The target is a bacterial TrfB transcriptional repressor domain-containing protein.

Target sequence: MTEKQFEALAKLIRLRGGVSQEAARLVLVEGRQQVEVAAVLNTTPQAVANVIRRCKTAIELAKTVSDEPDER

Starting minibinder sequence: SEEEIEELRKVIREIYEREIAEAIKNGEDPEEVPADVLAEAVRKFKSIFSAREILKVHHEVAVEVLKELGLTYDMTEEEMLDLMKAIVNN

Predicted structure:
């Protein structure tokens, strides 16, 4: 995904900077592996997997909602 | 109908209570909960309600639930829609 798409995602799920937001960016925008990102940011693979799960849930939500016509 | 809307509100409230309790137990920030709650509500109710109806009820519950925690939910349903559209568009 692009940097602009990621910025919207981070706002939607309220990532407020820090390690979780940077971990998600490195995986989703730069395409890095979760294990690599955990090592680089000195955090756990579990923490990276958790934020990626939240991101993927929100992406799926956005796709579902965006497929519906606007009623008002 | 009013009965269906009230059931939707009740279920969203129950999801919020569960997710906030889990976030607090895990040392996570409860302000991050609303998107996960909305996602579950959409999955459960998309066959009965439009996404717009679910978003409206979700916003009402989010304001109420976060206020009970001494927090402010300042994201409007239109802002959430705009963000979701930005996520899926290039």

All structures and binding effects described here are computed, not measured.

## Round 1: Ala86

Phenylalanine goes in place of the binder's Ala86, a helix 4 residue that only grazes the target's Gln5 and Ala8. The computed verdict is that the substitution is inconsequential. The ring lies against the target's Lys4, Gln5 and Ala8, but binder Met75 and Ile87 lose touch with target Leu12, so gains and losses may cancel. The starting design remains the reference.

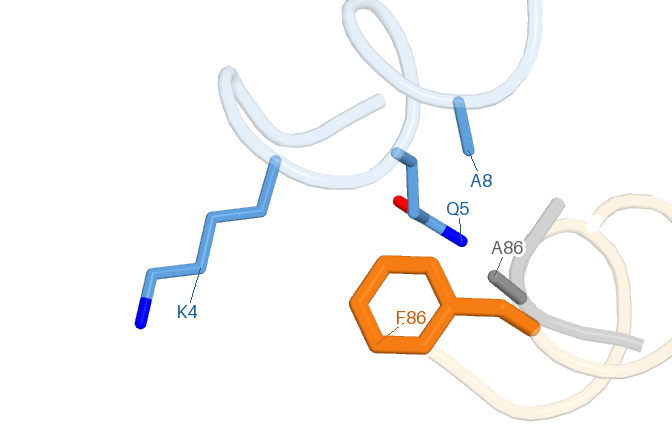
Phenylalanine in place of Ala86 beside target Lys4, Gln5 and Ala8, with the old side chain gray, the new one orange and target residues blue. The close-ups each come from a single predicted structure, whose polar contacts are dashed; the text follows the consensus of the predictions, so the two can differ.

## Round 2: Leu81

Phenylalanine replaces Leu81, which sits on the binder's helix 4 and brushes the target's Val65. This is not predicted to alter binding. The ring meets Val65 more fully, but binder Glu32 and Asp74 lose contacts with target Arg14, perhaps offsetting the gain. The reference stays.

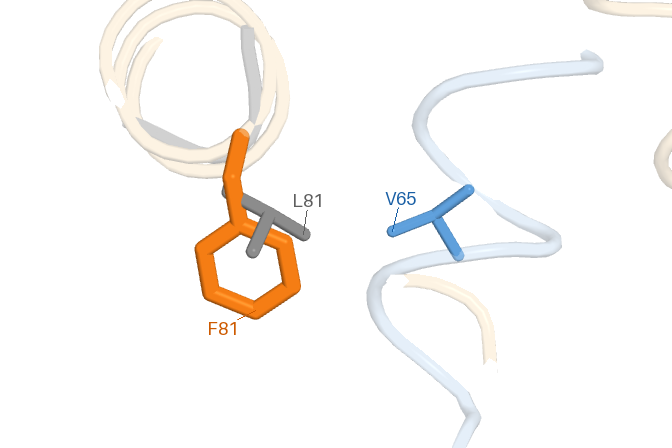
Phenylalanine in place of Leu81, with target Val65.

## Round 3: Asp36 and Leu55

The binder takes glutamate in place of Asp36 on helix 2 and tyrosine in place of Leu55 on helix 3. Asp36 skims the target's Arg53, Arg54 and Thr57, and Leu55 skims its Val65. With both substitutions, the modelled interaction is undermined, and they are dropped.

Glu36 forms a salt bridge with Arg53 and Tyr55 rests on Val65, but binder Glu32 loses its backbone hydrogen bond and packing with target Arg54. The longer acid may disturb its neighbour, though the tyrosine could also be responsible.

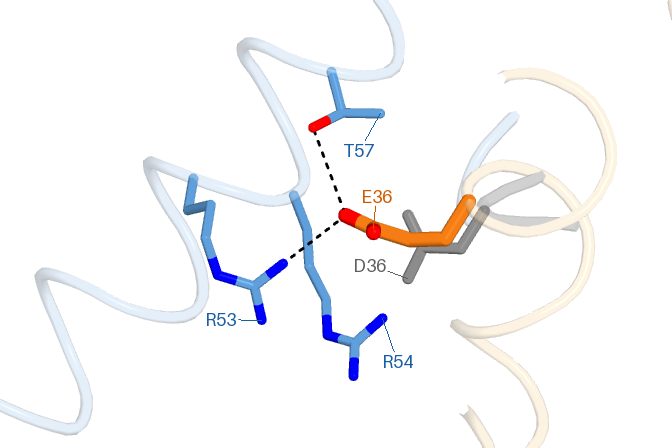
Glutamate in place of Asp36, with target Arg53, Arg54 and Thr57.

## Round 4: Asp74 and Val88

Tryptophan replaces both Asp74, a binder loop residue salt-bridged to the target's Arg14, and Val88, which lies on helix 4 against the target's Ala62 and Lys63. Predicted affinity falls below that of the reference, which is retained. Trp74 leans on Arg14 but cannot pair with its charge, while Trp88 extends its contacts to target Ser66. The lost charge pair or the added bulk could account for the drop.

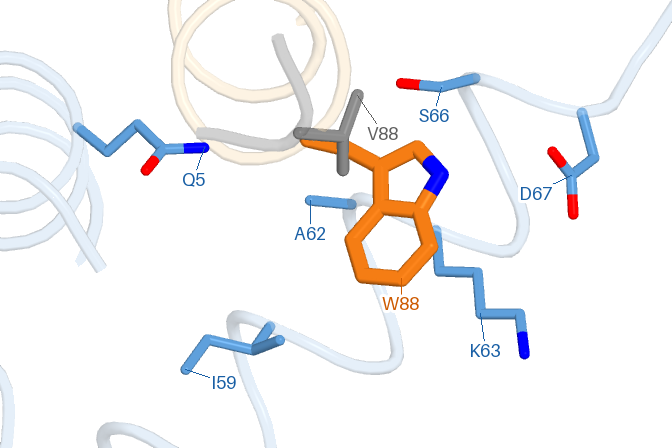
Tryptophan in place of Val88, with target Gln5, Ile59, Ala62, Lys63, Ser66 and Asp67.

## Round 5: Val63

Isoleucine stands in place of Val63, a residue of the binder's helix 3 with no lasting hold on the target. In terms of predicted binding, this is neither a gain nor a loss. Isoleucine makes no persistent contact either, and a conservative change away from the interface probably has little to act on. Valine stays.

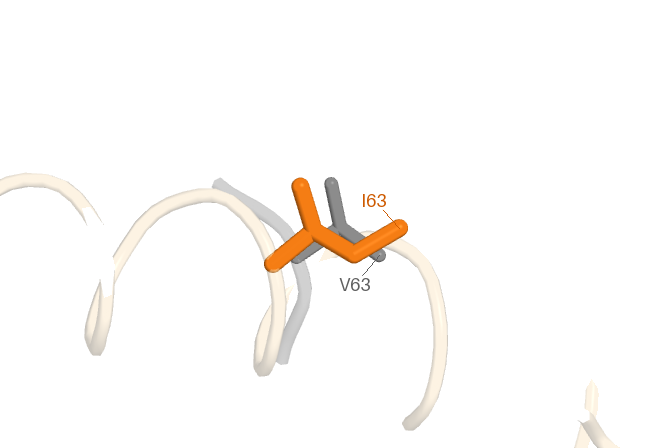
Isoleucine in place of Val63, with no target residue near enough to draw.

## Round 6: Met75 and Asn90

The binder receives phenylalanine in place of Met75, a loop residue touching target Leu12, and serine in place of the terminal Asn90, which grazes target Gln5. The pair is computed to be inconsequential and is not kept. Phe75 spreads across the target's Lys11, Leu12 and Arg14, while Ser90 remains marginal. The loop seems to have room for a ring, without evident benefit.

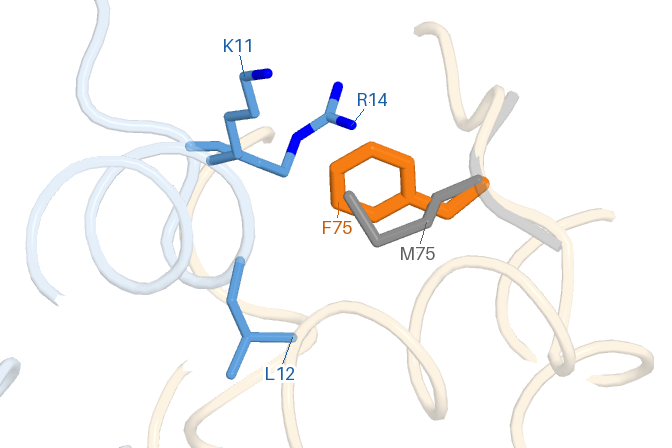
Phenylalanine in place of Met75, with target Lys11, Leu12 and Arg14.

## Round 7: Ile48 and Ala51

Lysine goes in place of the binder's Ile48, on helix 2 and clear of the target, and serine in place of Ala51 on helix 3. Ala51 touches the target's Val65 and Glu68, with a backbone hydrogen bond to the latter. Together the substitutions boost predicted binding, and this variant becomes the reference.

Lys48 stays clear of the target, and Ser51 holds only Val65 in this model, so the contacts do not explain the gain. More polar side chains may suit the binder's own surface, but neither substitution can be credited alone.

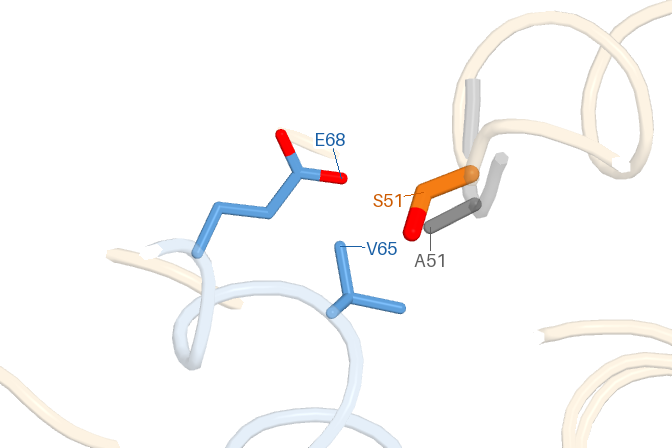
Serine in place of Ala51, with target Val65 and Glu68.

## Round 8: Ala86

Leucine is tried in place of the binder's Ala86, still in glancing contact with target Gln5 and Ala8. The modelled interaction is undisturbed, and alanine stays. Leucine settles against Ala8 with no other change in contacts. Taken with round 1, this suggests an edge position where extra hydrophobic surface earns little.

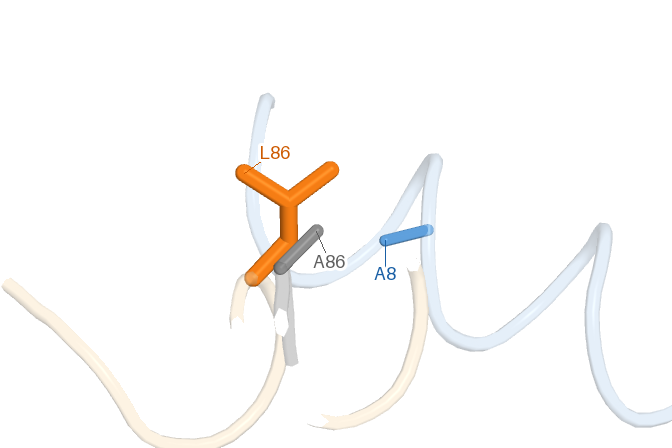
Leucine in place of Ala86, with target Ala8.

## Round 9: Glu28 and Ala35

Aspartate replaces Glu28, a binder loop residue hydrogen-bonded to target Asn50, and methionine replaces Ala35, which faces target Ile13 from helix 2. Affinity is predicted to decrease relative to the reference, so both are discarded.

The shorter Asp28 loses hold of the target, and Met35 lies against target Leu12 and Ala58 instead of Ile13. Along helix 2, binder Glu31, Ala39 and Val42 lose contacts with target Arg14, Leu61 and Thr64, respectively. Methionine may be wedging the helix away, although the shortened acid is also a suspect.

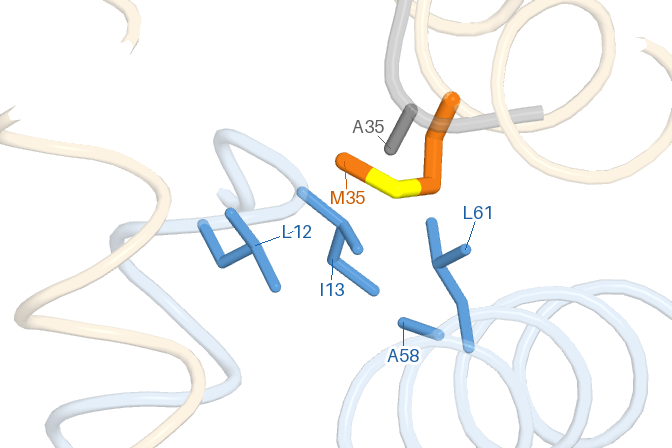
Methionine in place of Ala35, with target Leu12, Ile13, Ala58 and Leu61.

## Round 10: Ser51

Valine goes in place of the binder's Ser51, which rests against target Val65. For predicted binding, it is neither a step forward nor a step back, and serine stays. Valine touches both Val65 and Glu68 of the target. Since it does as well without a hydroxyl, that group is unlikely to be essential.

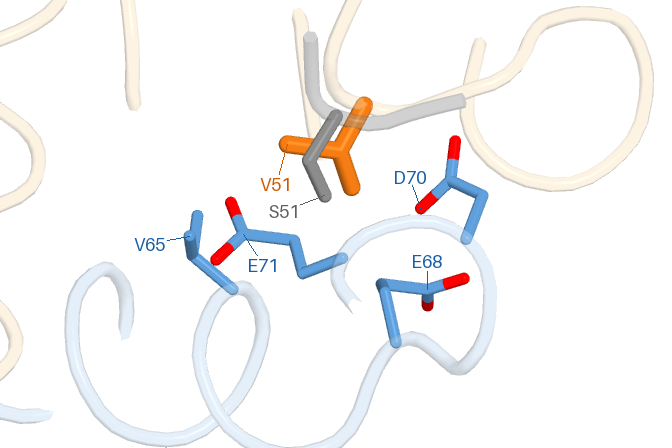
Valine in place of Ser51, with target Val65, Glu68, Asp70 and Glu71.

## Round 11: Leu83

Alanine replaces Leu83, which covers the target's Ala8, Lys11 and Leu12 from the binder's helix 4. Computation finds the substitution inconsequential, and the reference stands. Alanine hardly reaches the target, but binder Met75 picks up Lys11, while Pro34 and Tyr73 close on target Arg14. These neighbours may make up for the missing side chain.

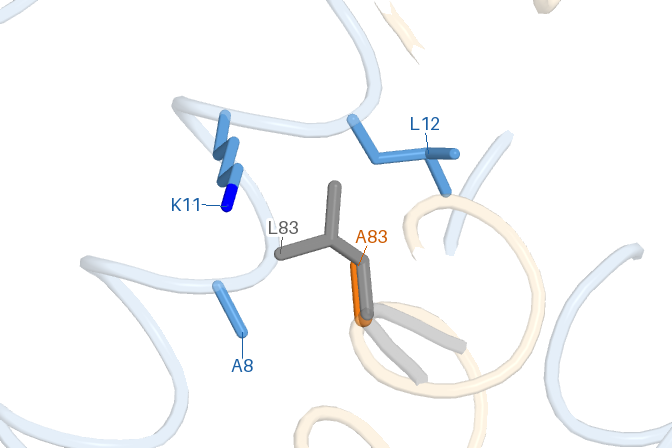
Alanine in place of Leu83, with target Ala8, Lys11 and Leu12.

## Round 12: Glu31

Asparagine goes in place of Glu31 on the binder's helix 2. In the current reference, the glutamate makes a backbone hydrogen bond to target Arg14. The substitution is predicted to boost binding and is carried forward as the new reference.

Asn31 keeps that bond, adds side-chain hydrogen bonding and nestles against Arg14. Binder Glu28 and Asp36 gain salt bridges with target Arg54, and Glu32 reaches target Leu15, though binder Asp74 loses its bridge to Arg14. A short, neutral amide plausibly fits this target loop more closely and lets the nearby acids settle against the arginines.

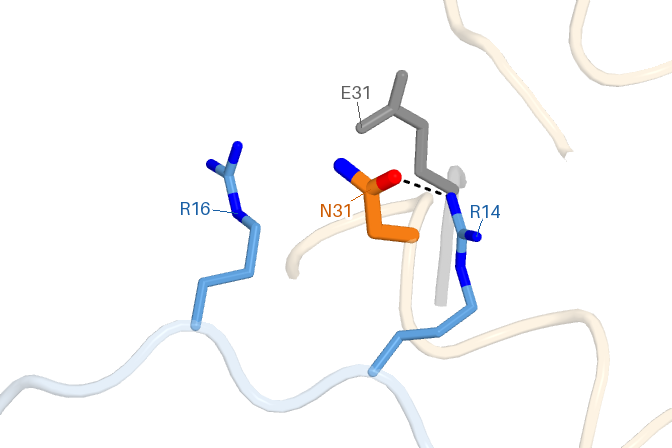
Asparagine in place of Glu31, with target Arg14 and Arg16.

## Round 13: Ser51 and Leu83

The binder takes leucine in place of Ser51 and valine in place of Leu83. Ser51 now touches target Val65 and hydrogen-bonds to Glu68, while Leu83 covers target Ala8, Lys11 and Leu12. The pair leaves the computed interaction undisturbed and is not adopted. Leu51 trades the hydrogen bonds for packing against Glu68, and Val83 keeps Ala8 and Leu12. As in rounds 10 and 11, both positions appear tolerant of aliphatic replacements.

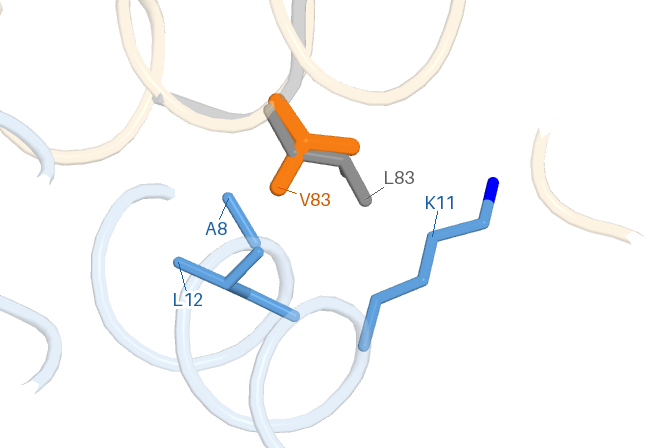
Valine in place of Leu83, with target Ala8, Lys11 and Leu12.

## Round 14: Leu83 and Ala86

Phenylalanine replaces both Leu83 and Ala86, which sit a turn apart on the binder's helix 4 and face the target's stretch from Gln5 to Leu12. Expected affinity drops below that of the reference, which is kept.

Phe83 retains the leucine's partners and Phe86 lies against target Lys4, Gln5 and Ala8. However, binder Ile87 loses target Ile59, and binder Asn89 loses its backbone hydrogen bond to Gln5. Phe86 alone was neutral in the starting design, so Phe83, or crowding between the rings, may be displacing the end of the helix.

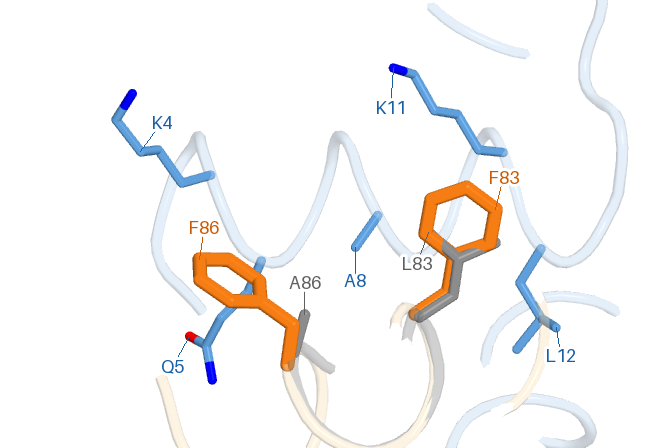
Phenylalanines in place of Leu83 and Ala86, with target Lys4, Gln5, Ala8, Lys11 and Leu12.

## Round 15: Asp29 and Lys46

Tyrosine goes in place of Asp29, a binder loop residue salt-bridged to target Arg16, and isoleucine in place of Lys46, which brushes target Thr64 from helix 2. In predicted binding, this is a step backward, and neither is kept. Tyr29 finds no stable partner, Ile46 stays peripheral, and binder Asn31 loses its side-chain grip on target Arg14. Removing the acid probably loosens this region, though its effect is not isolated.

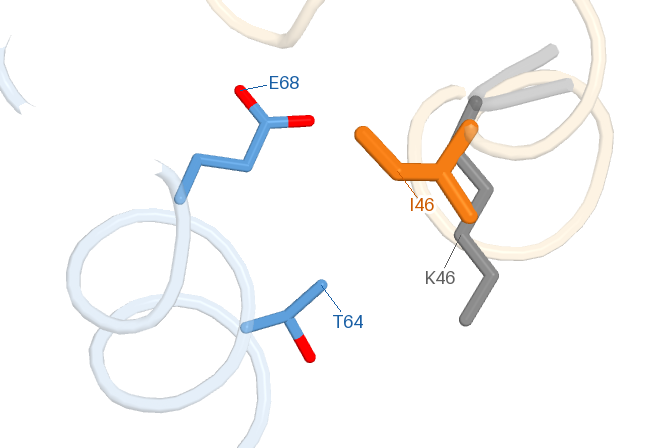
Isoleucine in place of Lys46, with target Thr64 and Glu68.

## Round 16: Glu28

Lysine replaces the binder's Glu28, which hydrogen-bonds to target Asn50 and forms a salt bridge with Arg54. The computed verdict is that this is detrimental, so glutamate stays. Lysine loses both interactions and brings a positive charge close to target Arg53. Binder Glu32 and Asp36 also lose bonds to Arg54, suggesting that the charge reversal unsettles the whole acidic cluster.

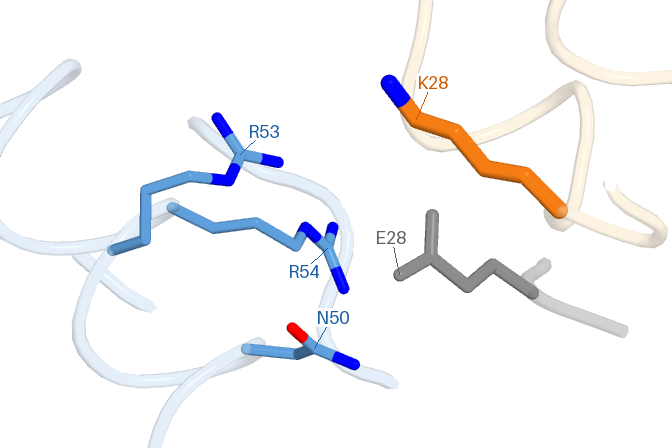
Lysine in place of Glu28, with target Asn50, Arg53 and Arg54.

## Round 17: Met80

Isoleucine goes in place of Met80, which meets target Leu12 from the binder's helix 4. In this binder, the substitution is expected to strengthen binding, and the variant becomes the reference.

Ile80 keeps the Leu12 contact. Nearby, binder Asp74 regains its salt bridge with target Arg14 and Met75 leans on the same arginine, while binder Val42 reaches target Val65. The stiffer, branched side chain may steady the preceding loop, which would make the benefit largely indirect.

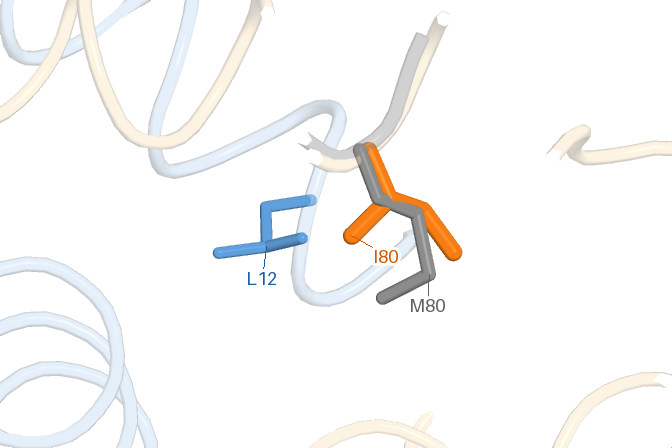
Isoleucine in place of Met80, with target Leu12.

## Round 18: Glu53

Aspartate replaces Glu53 on the binder's helix 3, which has no consistent target partner in this reference. The modelled interaction is unaffected, and glutamate stays. Aspartate also remains out of contact, so shortening the side chain while keeping its charge probably changes little that the target can sense.

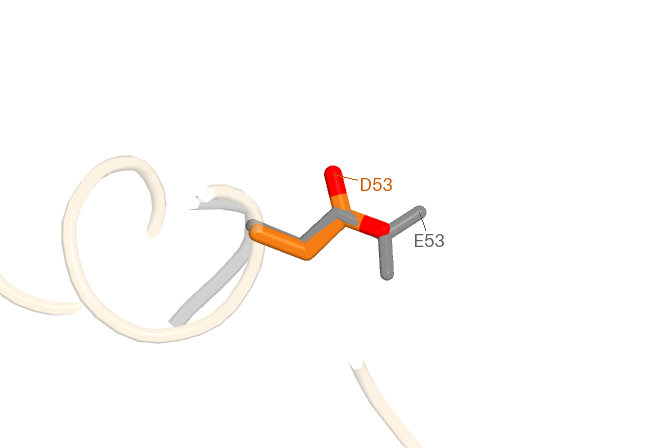
Aspartate in place of Glu53, with no target residue near enough to draw.

## Round 19: Ala39

Threonine goes in place of Ala39, which sits against target Leu61 on the binder's helix 2. Predicted affinity falls far below that of the reference, and the substitution is discarded.

Thr39 contacts target Thr57 instead of Leu61. Binder Glu28 and Asp36 lose salt bridges with target Arg54 and Arg53, respectively, and Glu32 loses target Leu15. A branched, polar side chain probably does not fit this close hydrophobic contact, and shifts the helix enough to disrupt the charge pairs farther along.

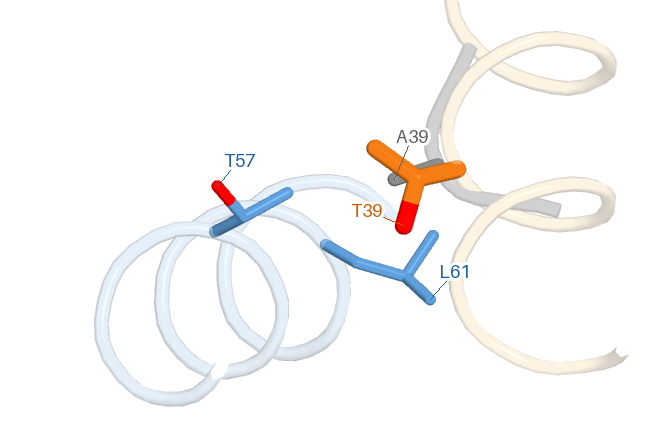
Threonine in place of Ala39, with target Thr57 and Leu61.

## What this target wants

The best design is the round 17 variant, with asparagine in place of Glu31, lysine in place of Ile48, serine in place of Ala51 and isoleucine in place of Met80. It is predicted to bind far better than the starting design, and its interface is modelled with confidence.

Final sequence: SEEEIEELRKVIREIYEREIAEAIKNGEDPNEVPADVLAEAVRKFKSKFSSREILKVHHEVAVEVLKELGLTYDMTEEEILDLMKAIVNN

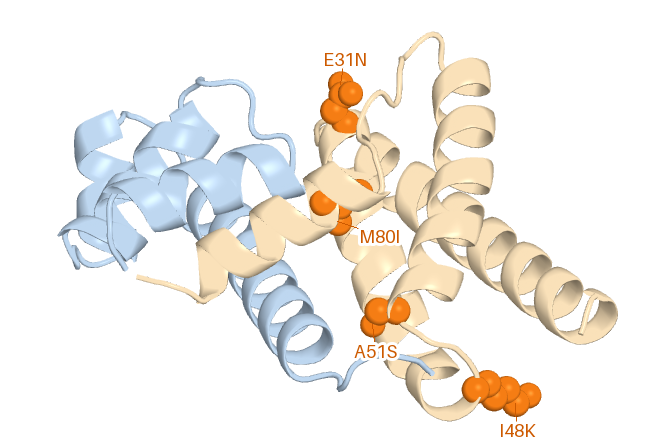
The final complex, with the target pale blue, the binder pale orange and the side chains that differ from the start as orange spheres.

The predictions favor a closely fitted hydrophobic core over the target's Leu12, Ile13, Leu61, Ala62 and Val65. The binder's helix 2 supplies Ala35, Leu38, Ala39 and Val42, and helix 4 supplies Ile80, Met84, Ile87 and Val88. Alanine at 39 is the clearest preference, isoleucine is favored over methionine at 80, and a small residue looks prudent at 35. Leu38, Val42, Met84 and Ile87 are never varied, so their importance is inferred from contacts alone.

Beside that core, the predictions favor acids facing the target's arginines: binder Glu28, Glu32 and Asp36 at Arg53 and Arg54, Asp29 at Arg16, and Asp74 at Arg14. Position 31 does better with a neutral asparagine that hydrogen-bonds to Arg14. Lys48 and Ser51 help as a pair, although binder positions 51, 83 and 86 each tolerate several side chains.

The models argue against threonine at binder position 39, positive charge at 28, and phenylalanines at both 83 and 86. Replacing the acids at 29 or 74 with aromatics also looks risky, on the evidence of paired substitutions. Larger side chains often add contacts without improving predicted binding, so a substitution is best judged by whether the surrounding interface stays seated.